Mutating a nanobody against a TrkA family potassium uptake protein

Our target is a TrkA family potassium uptake protein from Actinomycetes: MRVSIAGAGQVGRSIARELIAGGHEVTLIERDAAAIQTDAVADAAWVRADACELASLEELGLETFDVAIAATGDDKANLVHSLLAKTEFGVPRTVARVNHPDNEWLFDHQWGVDAAVSMPRLMAALVEEAVEGQAGSTENAGW

Our starting binder is this nanobody, numbered sequentially rather than by an antibody scheme: EVQLVESGGGLVQAGGSLRLSCVASGITISGHLQAWYRQPPGNERDWVATIHLRILLYADSVKGRFTVSRDNAKNTLYLQMNSLEPEDTATYYCWDLMEEIWGQGTLVTVSS

In silico complex, binder last:
Amino acid sequence: MRVSIAGAGQVGRSIARELIAGGHEVTLIERDAAAIQTDAVADAAWVRADACELASLEELGLETFDVAIAATGDDKANLVHSLLAKTEFGVPRTVARVNHPDNEWLFDHQWGVDAAVSMPRLMAALVEEAVEGQAGSTENAGW
Amino acid sequence: EVQLVESGGGLVQAGGSLRLSCVASGITISGHLQAWYRQPPGNERDWVATIHLRILLYADSVKGRFTVSRDNAKNTLYLQMNSLEPEDTATYYCWDLMEEIWGQGTLVTVSS
């Protein structure tokens, strides 16, 4: 699959490495020149662009991607990028990182976010499952 | 100080029309993602419509009846509401993503 990732910080790079290892083609989109370090993910394509600017996304050919991942540290940018990817470019699948749990209500399927991922909420859910497994569920194999 | 002020609410009979305005001060709204939400009595706020650049999105319940628009010269967001139903009764709020602020709301009451 062809995957775009908005944001080439530590989260975006980690996602890129895993997807490349899985046999996917990955393009990293980063607006900050200082954050562009092509050696960090040598098998990815790196593009310097603003992920929230229509003209930049048109030039990139965002409509040719199967998945658009918004993985910046900025919840506003992640929401706007997902909206543009879905509604202007018709990307079939959009996945957005939610940095602040208080912003989760913004990441609505109707705004073009097919999946929203909140790491703090995910971690809390895993902790609750571990505690519940200890107290009364079936044996915890494999965590 | 950045403010959003809604106006244009009121009492209207079913089938009628209203136009809501949201005037922004302290910012220029051009290029901002803005939305209308509504809060029916005793319920949570529900999304109604979103405008960003040339993108217009609507909740299924209002699609075809409501139109969101913006006049950048007047720094004003609009919601044209046609074919109003009693279920549209709510306090309507405008919201600006970039500034993360709400207006104070304008009440719309649709009588049967």

Every structure and effect we discuss comes from a computer prediction, and none is measured.

We begin with I55F, in the binder's CDR2 loop, where Ile55 rests against the target's Leu83, Thr87 and Glu88. Benchmarked against the starting design, our baseline, this mutant ranks far lower for predicted binding. No reliable pose emerges, so we can only suspect that the ring is too bulky here.

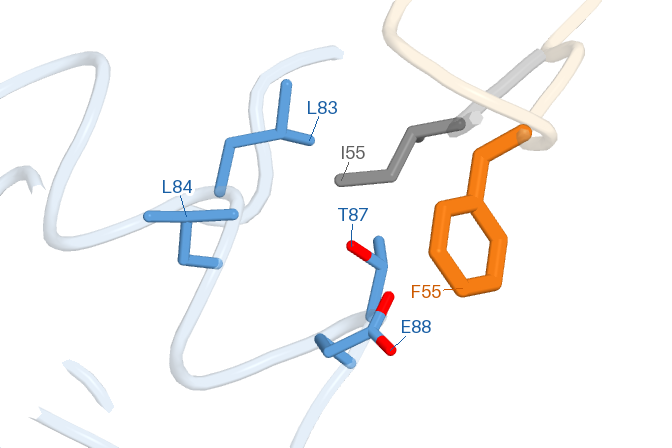
I55F beside target Leu83, Leu84, Thr87 and Glu88, with the old side chain gray, the new one orange and target residues blue. These views use one predicted model apiece and draw its polar contacts as dashes; the text goes by what most predictions agree on, which may be fewer bonds.

Back on the baseline, we combine A35N, L53I and L57W. The binder's Ala35, in CDR1, touches target Trp111; in CDR2, Leu53 touches target Leu54, and Leu57 meets Leu83 and Trp111. The trio is a large predicted loss for binding. The binder cannot be placed with confidence. Larger side chains may crowd Trp111, but we cannot single out one mutation.

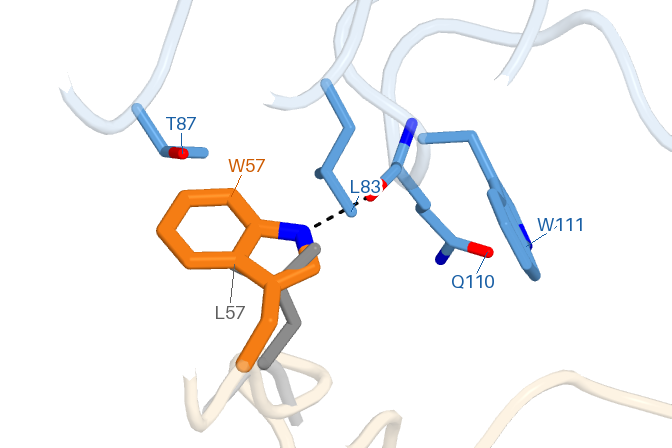
L57W with target Leu83, Thr87, Gln110 and Trp111.

Next come T50I and H52Y, both in CDR2. Thr50 lies against target Trp111 and hydrogen-bonds to it, while His52 touches target Val80 and Leu83. Carrying this pair, the binder is expected to attach far less firmly. Its pose is uncertain; perhaps the starting arrangement cannot take both larger side chains.

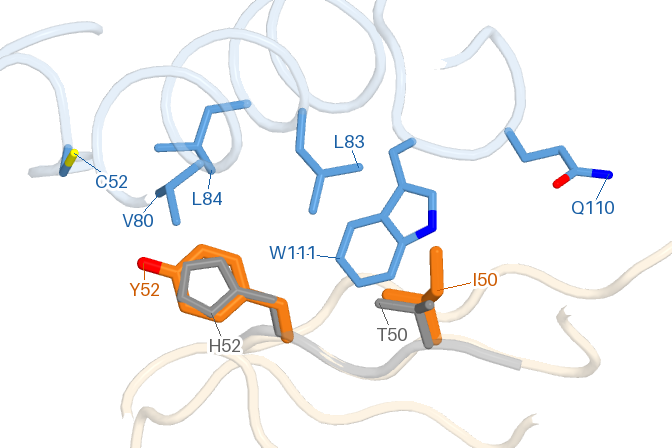
H52Y and T50I with target Cys52, Val80, Leu83 and Trp111.

Now take I55N with L97F. Ile55 still sits against target Leu83, Thr87 and Glu88, and Leu97, in CDR3, contacts target Lys76, Leu79 and Leu106. With these mutations, the binder is predicted to bind more avidly, and both enter the baseline.

The pose shifts. Asn55 hydrogen-bonds to the backbone of target Cys52 and touches Leu84, while Phe97 keeps the leucine's partners and adds Asp75 and Asn103. Binder Leu33 gains target Lys76 and Val80, and binder Tyr37 hydrogen-bonds to Trp111. In exchange, binder His52 leaves Leu83, and binder Arg54 gives up its salt bridges to Glu58 and Glu88. A polar anchor and broader packing plausibly outweigh those losses, though we cannot divide the credit.

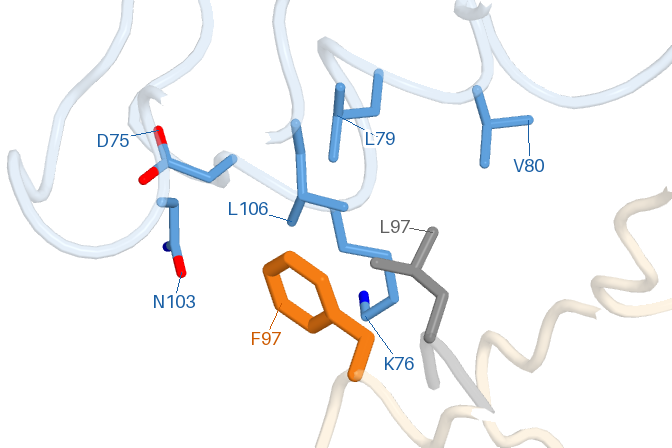
L97F among target Asp75, Lys76, Leu79, Asn103 and Leu106.

L33G removes a CDR1 side chain that now touches target Lys76, Val80 and Trp111. Against the new baseline, this mutant ranks far lower for predicted binding. It has no dependable pose. The leucine probably fills the space between a target helix and Trp111, whereas glycine leaves a gap and may loosen the binder's loop.

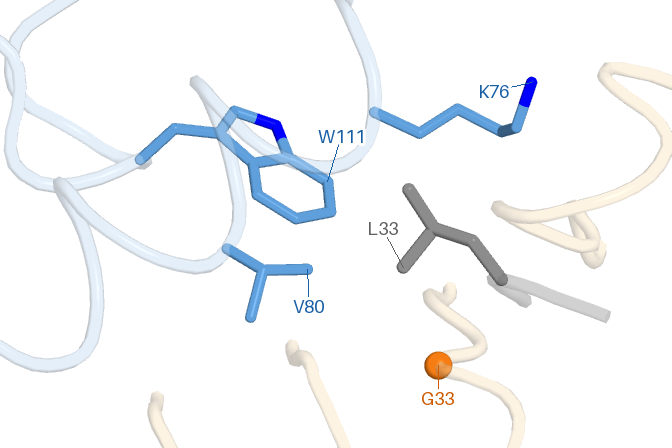
L33G with target Lys76, Val80 and Trp111.

Consider L33D, N55Y and L57I together. Leu33 has the contacts we just saw, Asn55 holds the target's Cys52 backbone and touches Leu84, and Leu57 now lies along target Leu83, Leu84 and Glu88. This set is a large computed loss for binding. No convincing complex forms. Burying a charge at 33 and removing the amide at 55 are both possible causes.

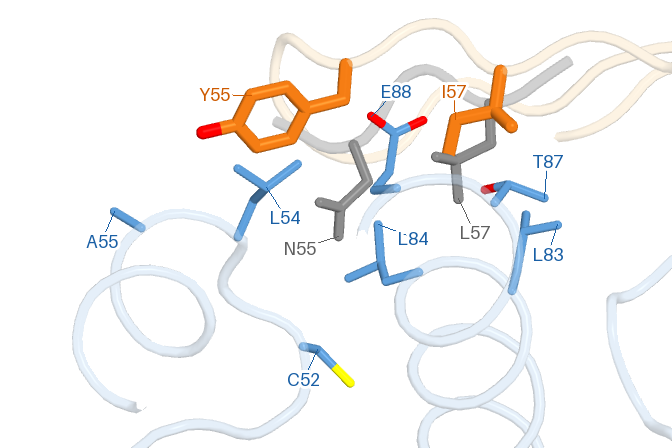
L57I and N55Y near target Cys52, Leu54, Leu83, Leu84 and Glu88.

We turn to CDR3 with W95M and F97H. Trp95 leans on target Trp105, and Phe97 contacts target Asp75, Lys76, Leu79, Asn103 and Leu106. Carrying both mutations, the binder is predicted to hold on far less firmly. We have no trustworthy pose, but a flexible chain and a smaller, more polar ring would probably cover this surface poorly.

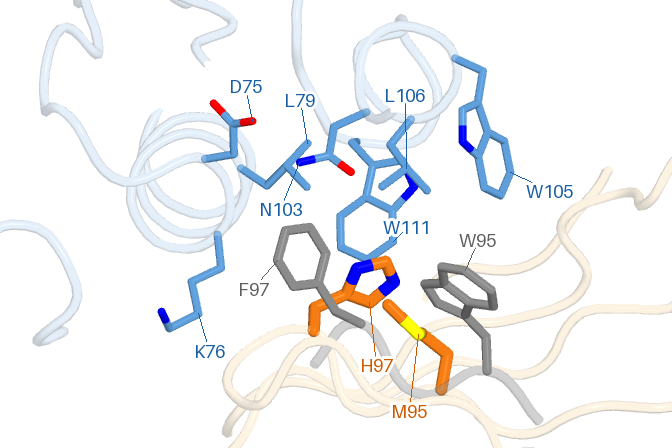
F97H and W95M with target Lys76, Leu79, Trp105 and Leu106.

The next mutant pairs T50I with L57T. In this baseline Thr50 simply touches target Trp111, and Leu57 meets target Leu83, Leu84 and Glu88. With this pair, the prediction is that the binder may well bind far less avidly. Its placement is unresolved. Threonine may be too short and polar for the two target leucines, although its effect is not isolated.

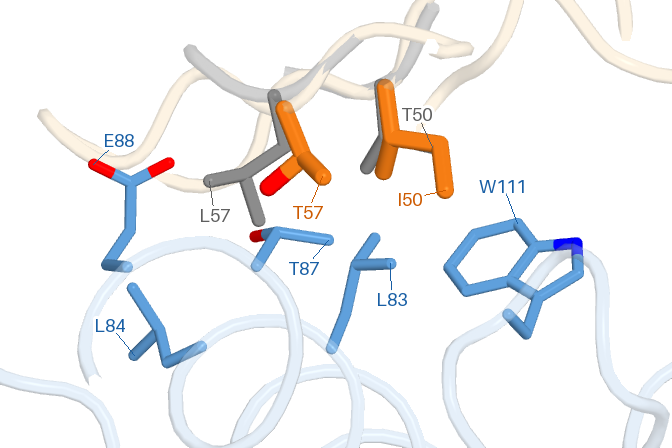
L57T and T50I, laid onto the baseline's pose, with target Leu83, Leu84, Glu88 and Trp111.

Here is H52Y by itself, replacing a histidine that now touches target Lys76 and Val80. Benchmarked against the baseline, the mutant ranks higher for predicted binding, and we carry it forward. Tyr52 keeps both contacts and also reaches the target's Cys52, so the longer side chain seems to fill available space. This mutation was part of an earlier losing pair, which suggests that its value depends on the pose and the surrounding residues.

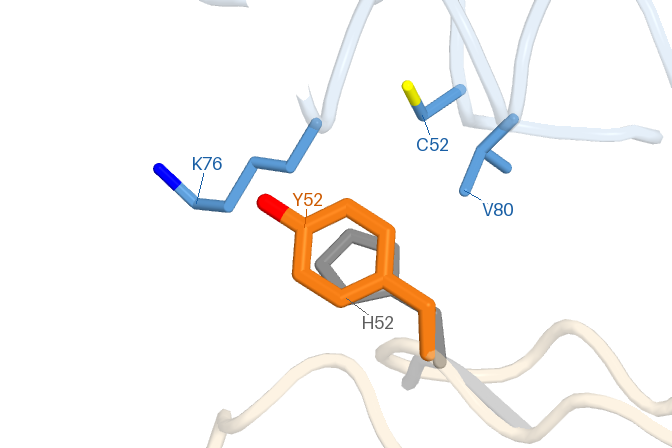
H52Y with target Cys52, Lys76 and Val80.

On top of that we make T50I, L57F and E100N. Thr50 touches target Trp111, Leu57 meets target Leu83, Leu84 and Glu88, and Glu100, in CDR3, only grazes target Asn103. The combination is a predicted gain for binding, and all three mutations join the baseline.

Ile50 stays against Trp111, Phe57 covers Val80, Leu83 and Leu84, and Asn100 just brushes target Trp105. The binder's framework Trp47 also trades a hydrogen bond from its own backbone to target Gln110 for one to that residue's backbone. Phe57 has a wholly hydrophobic set of partners, an appealing explanation, though the other mutations may contribute.

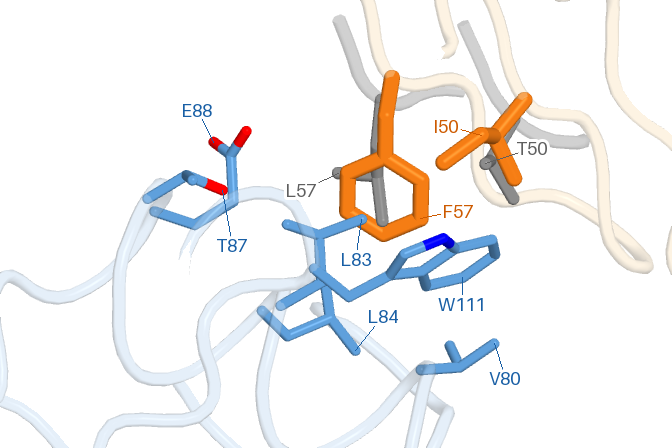
L57F and T50I with target Val80, Leu83, Leu84 and Trp111.

Now we try L33M, Y52K and N100W. Leu33 contacts target Lys76, Val80 and Trp111, Tyr52 contacts target Cys52, Lys76 and Val80, and Asn100 hardly reaches Trp105. Carrying these, the binder is expected to attach far less firmly. It adopts a different pose, with Met33 on target Leu83 and Trp100 on Lys76, Leu79 and Leu106. Lys52 touches Trp111 and hydrogen-bonds to the Gln110 backbone. These new contacts apparently cannot make up for the arrangement they replace.

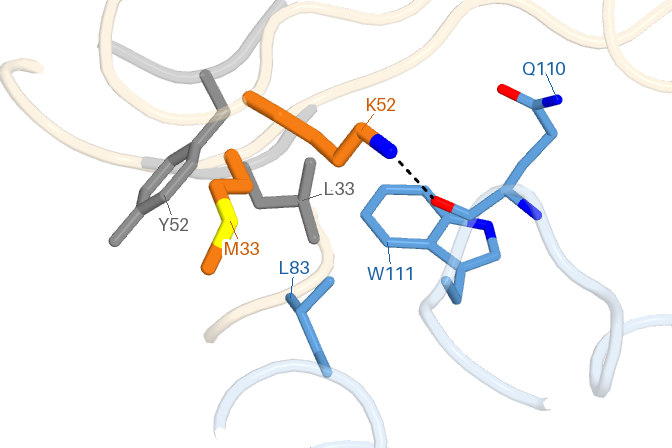
Y52K and L33M, with the old binder laid onto the new pose, beside target Leu83, Gln110 and Trp111.

Another mutant combines Y52F, N55I and F97L. Tyr52 sits on target Cys52, Lys76 and Val80; Asn55 bonds to the Cys52 backbone and touches Leu84; and Phe97 meets target Asp75, Lys76, Asn103 and Leu106. With these mutations, the modelled binder binds far less avidly. It finds no clear pose. Two of the mutations undo our earlier gain at 55 and 97, so we cannot tell whether the tyrosine's hydroxyl matters.

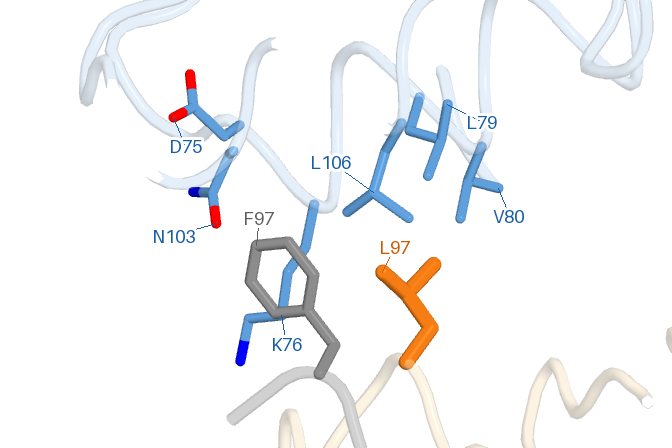
F97L among target Asp75, Lys76, Asn103 and Leu106.

What about Y52D, R54S and N55Y, all in CDR2? Tyr52 and Asn55 have the contacts just described, around target Cys52, while Arg54 has no steady partner. Against the baseline, this mutant ranks far lower for computed binding.

Asp52 forms a salt bridge with target Lys76, and Tyr55 touches target Leu54, Leu84 and Glu88, hydrogen-bonding to the glutamate. But the bond to the Cys52 backbone is gone, and binder positions 33, 52 and 57 all lose Val80. The new polar contacts seem a poor trade for that anchor and that packing.

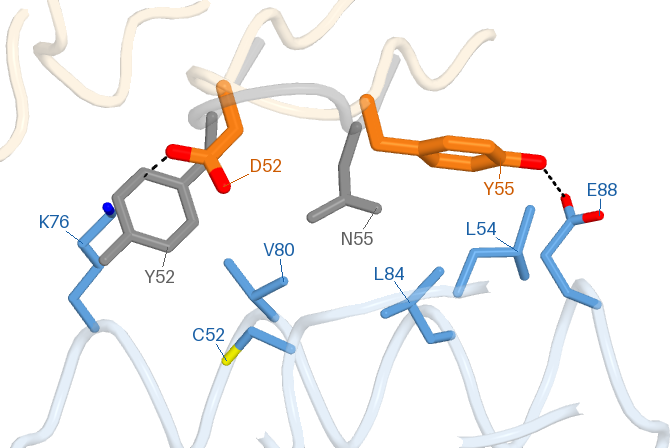
N55Y and Y52D with target Cys52, Lys76, Val80, Leu84 and Glu88.

We next pair H32R with F57L. His32, in CDR1, makes no consistent contact, while Phe57 covers target Val80, Leu83 and Leu84. The pair is a large predicted loss for binding. Arg32 finds no steady partner either, and Leu57 keeps the two leucines but swaps Val80 for Glu88. Binder Asn55 also loses Leu84, and binder Met98 loses Lys76. This supports a role for the ring at 57, though the arginine could act indirectly.

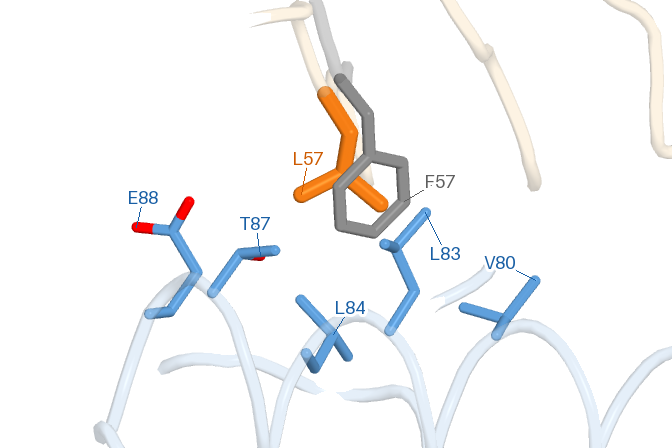
F57L with target Val80, Leu83, Leu84 and Glu88.

Take Y52H, F57D and F97Y. Tyr52 touches target Cys52, Lys76 and Val80; Phe57 touches Val80, Leu83 and Leu84; and Phe97 touches Asp75, Lys76, Asn103 and Leu106. Carrying all three mutations, the binder is predicted to attach far less firmly. No pose is reliable enough to interpret. An aspartate facing a hydrophobic patch is a natural suspect, but either companion could add to the cost.

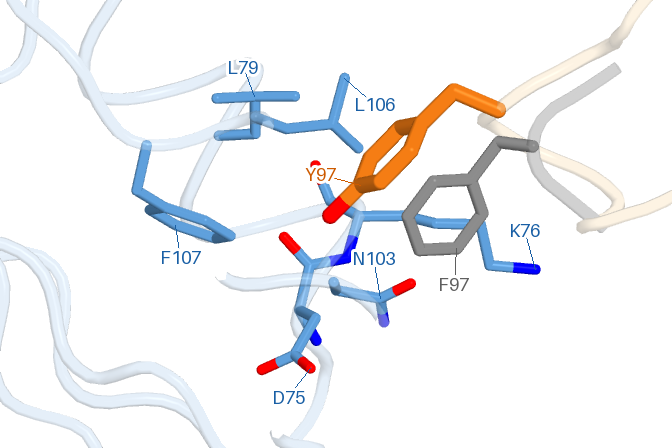
F97Y among target Asp75, Lys76, Asn103, Leu106 and Phe107.

Our best design, then, carries T50I, H52Y, I55N, L57F, L97F and E100N. It ranks far above the start for predicted binding, with a confidently modelled interface, and this is its sequence: EVQLVESGGGLVQAGGSLRLSCVASGITISGHLQAWYRQPPGNERDWVAIIYLRNLFYADSVKGRFTVSRDNAKNTLYLQMNSLEPEDTATYYCWDFMENIWGQGTLVTVSS

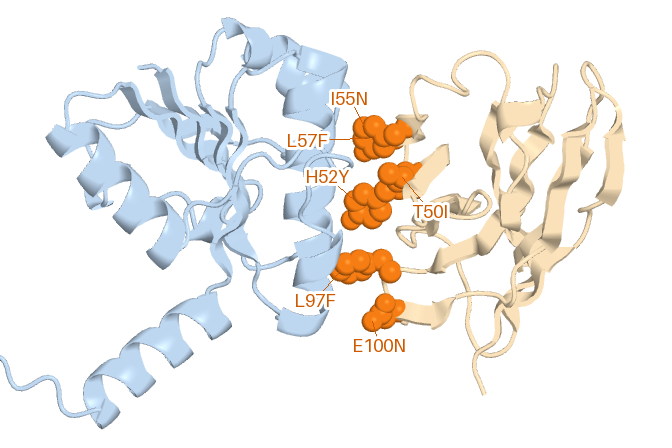
The final complex, with the target pale blue, the binder pale orange and side chains that differ from the start as orange spheres.

So what does this target want? The predictions favor hydrophobic cover over its helical face from Lys76 to Leu84, supplied by leucine at binder position 33, tyrosine at 52, and phenylalanines at 57 and 97. At 55 they favor a small polar asparagine that can bond to the target's Cys52 backbone. Around target Trp105, Gln110 and Trp111, the best design uses Ile50 and the aromatic Tyr37, Trp47, Trp95 and Trp102, although none of these is tested alone.

The predictions argue against removing the side chain at 33 or putting a large ring at 55. Less certainly, since those mutations come in groups, they disfavor charges at 33, 52 and 57, smaller side chains at 57, 95 and 97, and giving up packing on target Val80 for a salt bridge.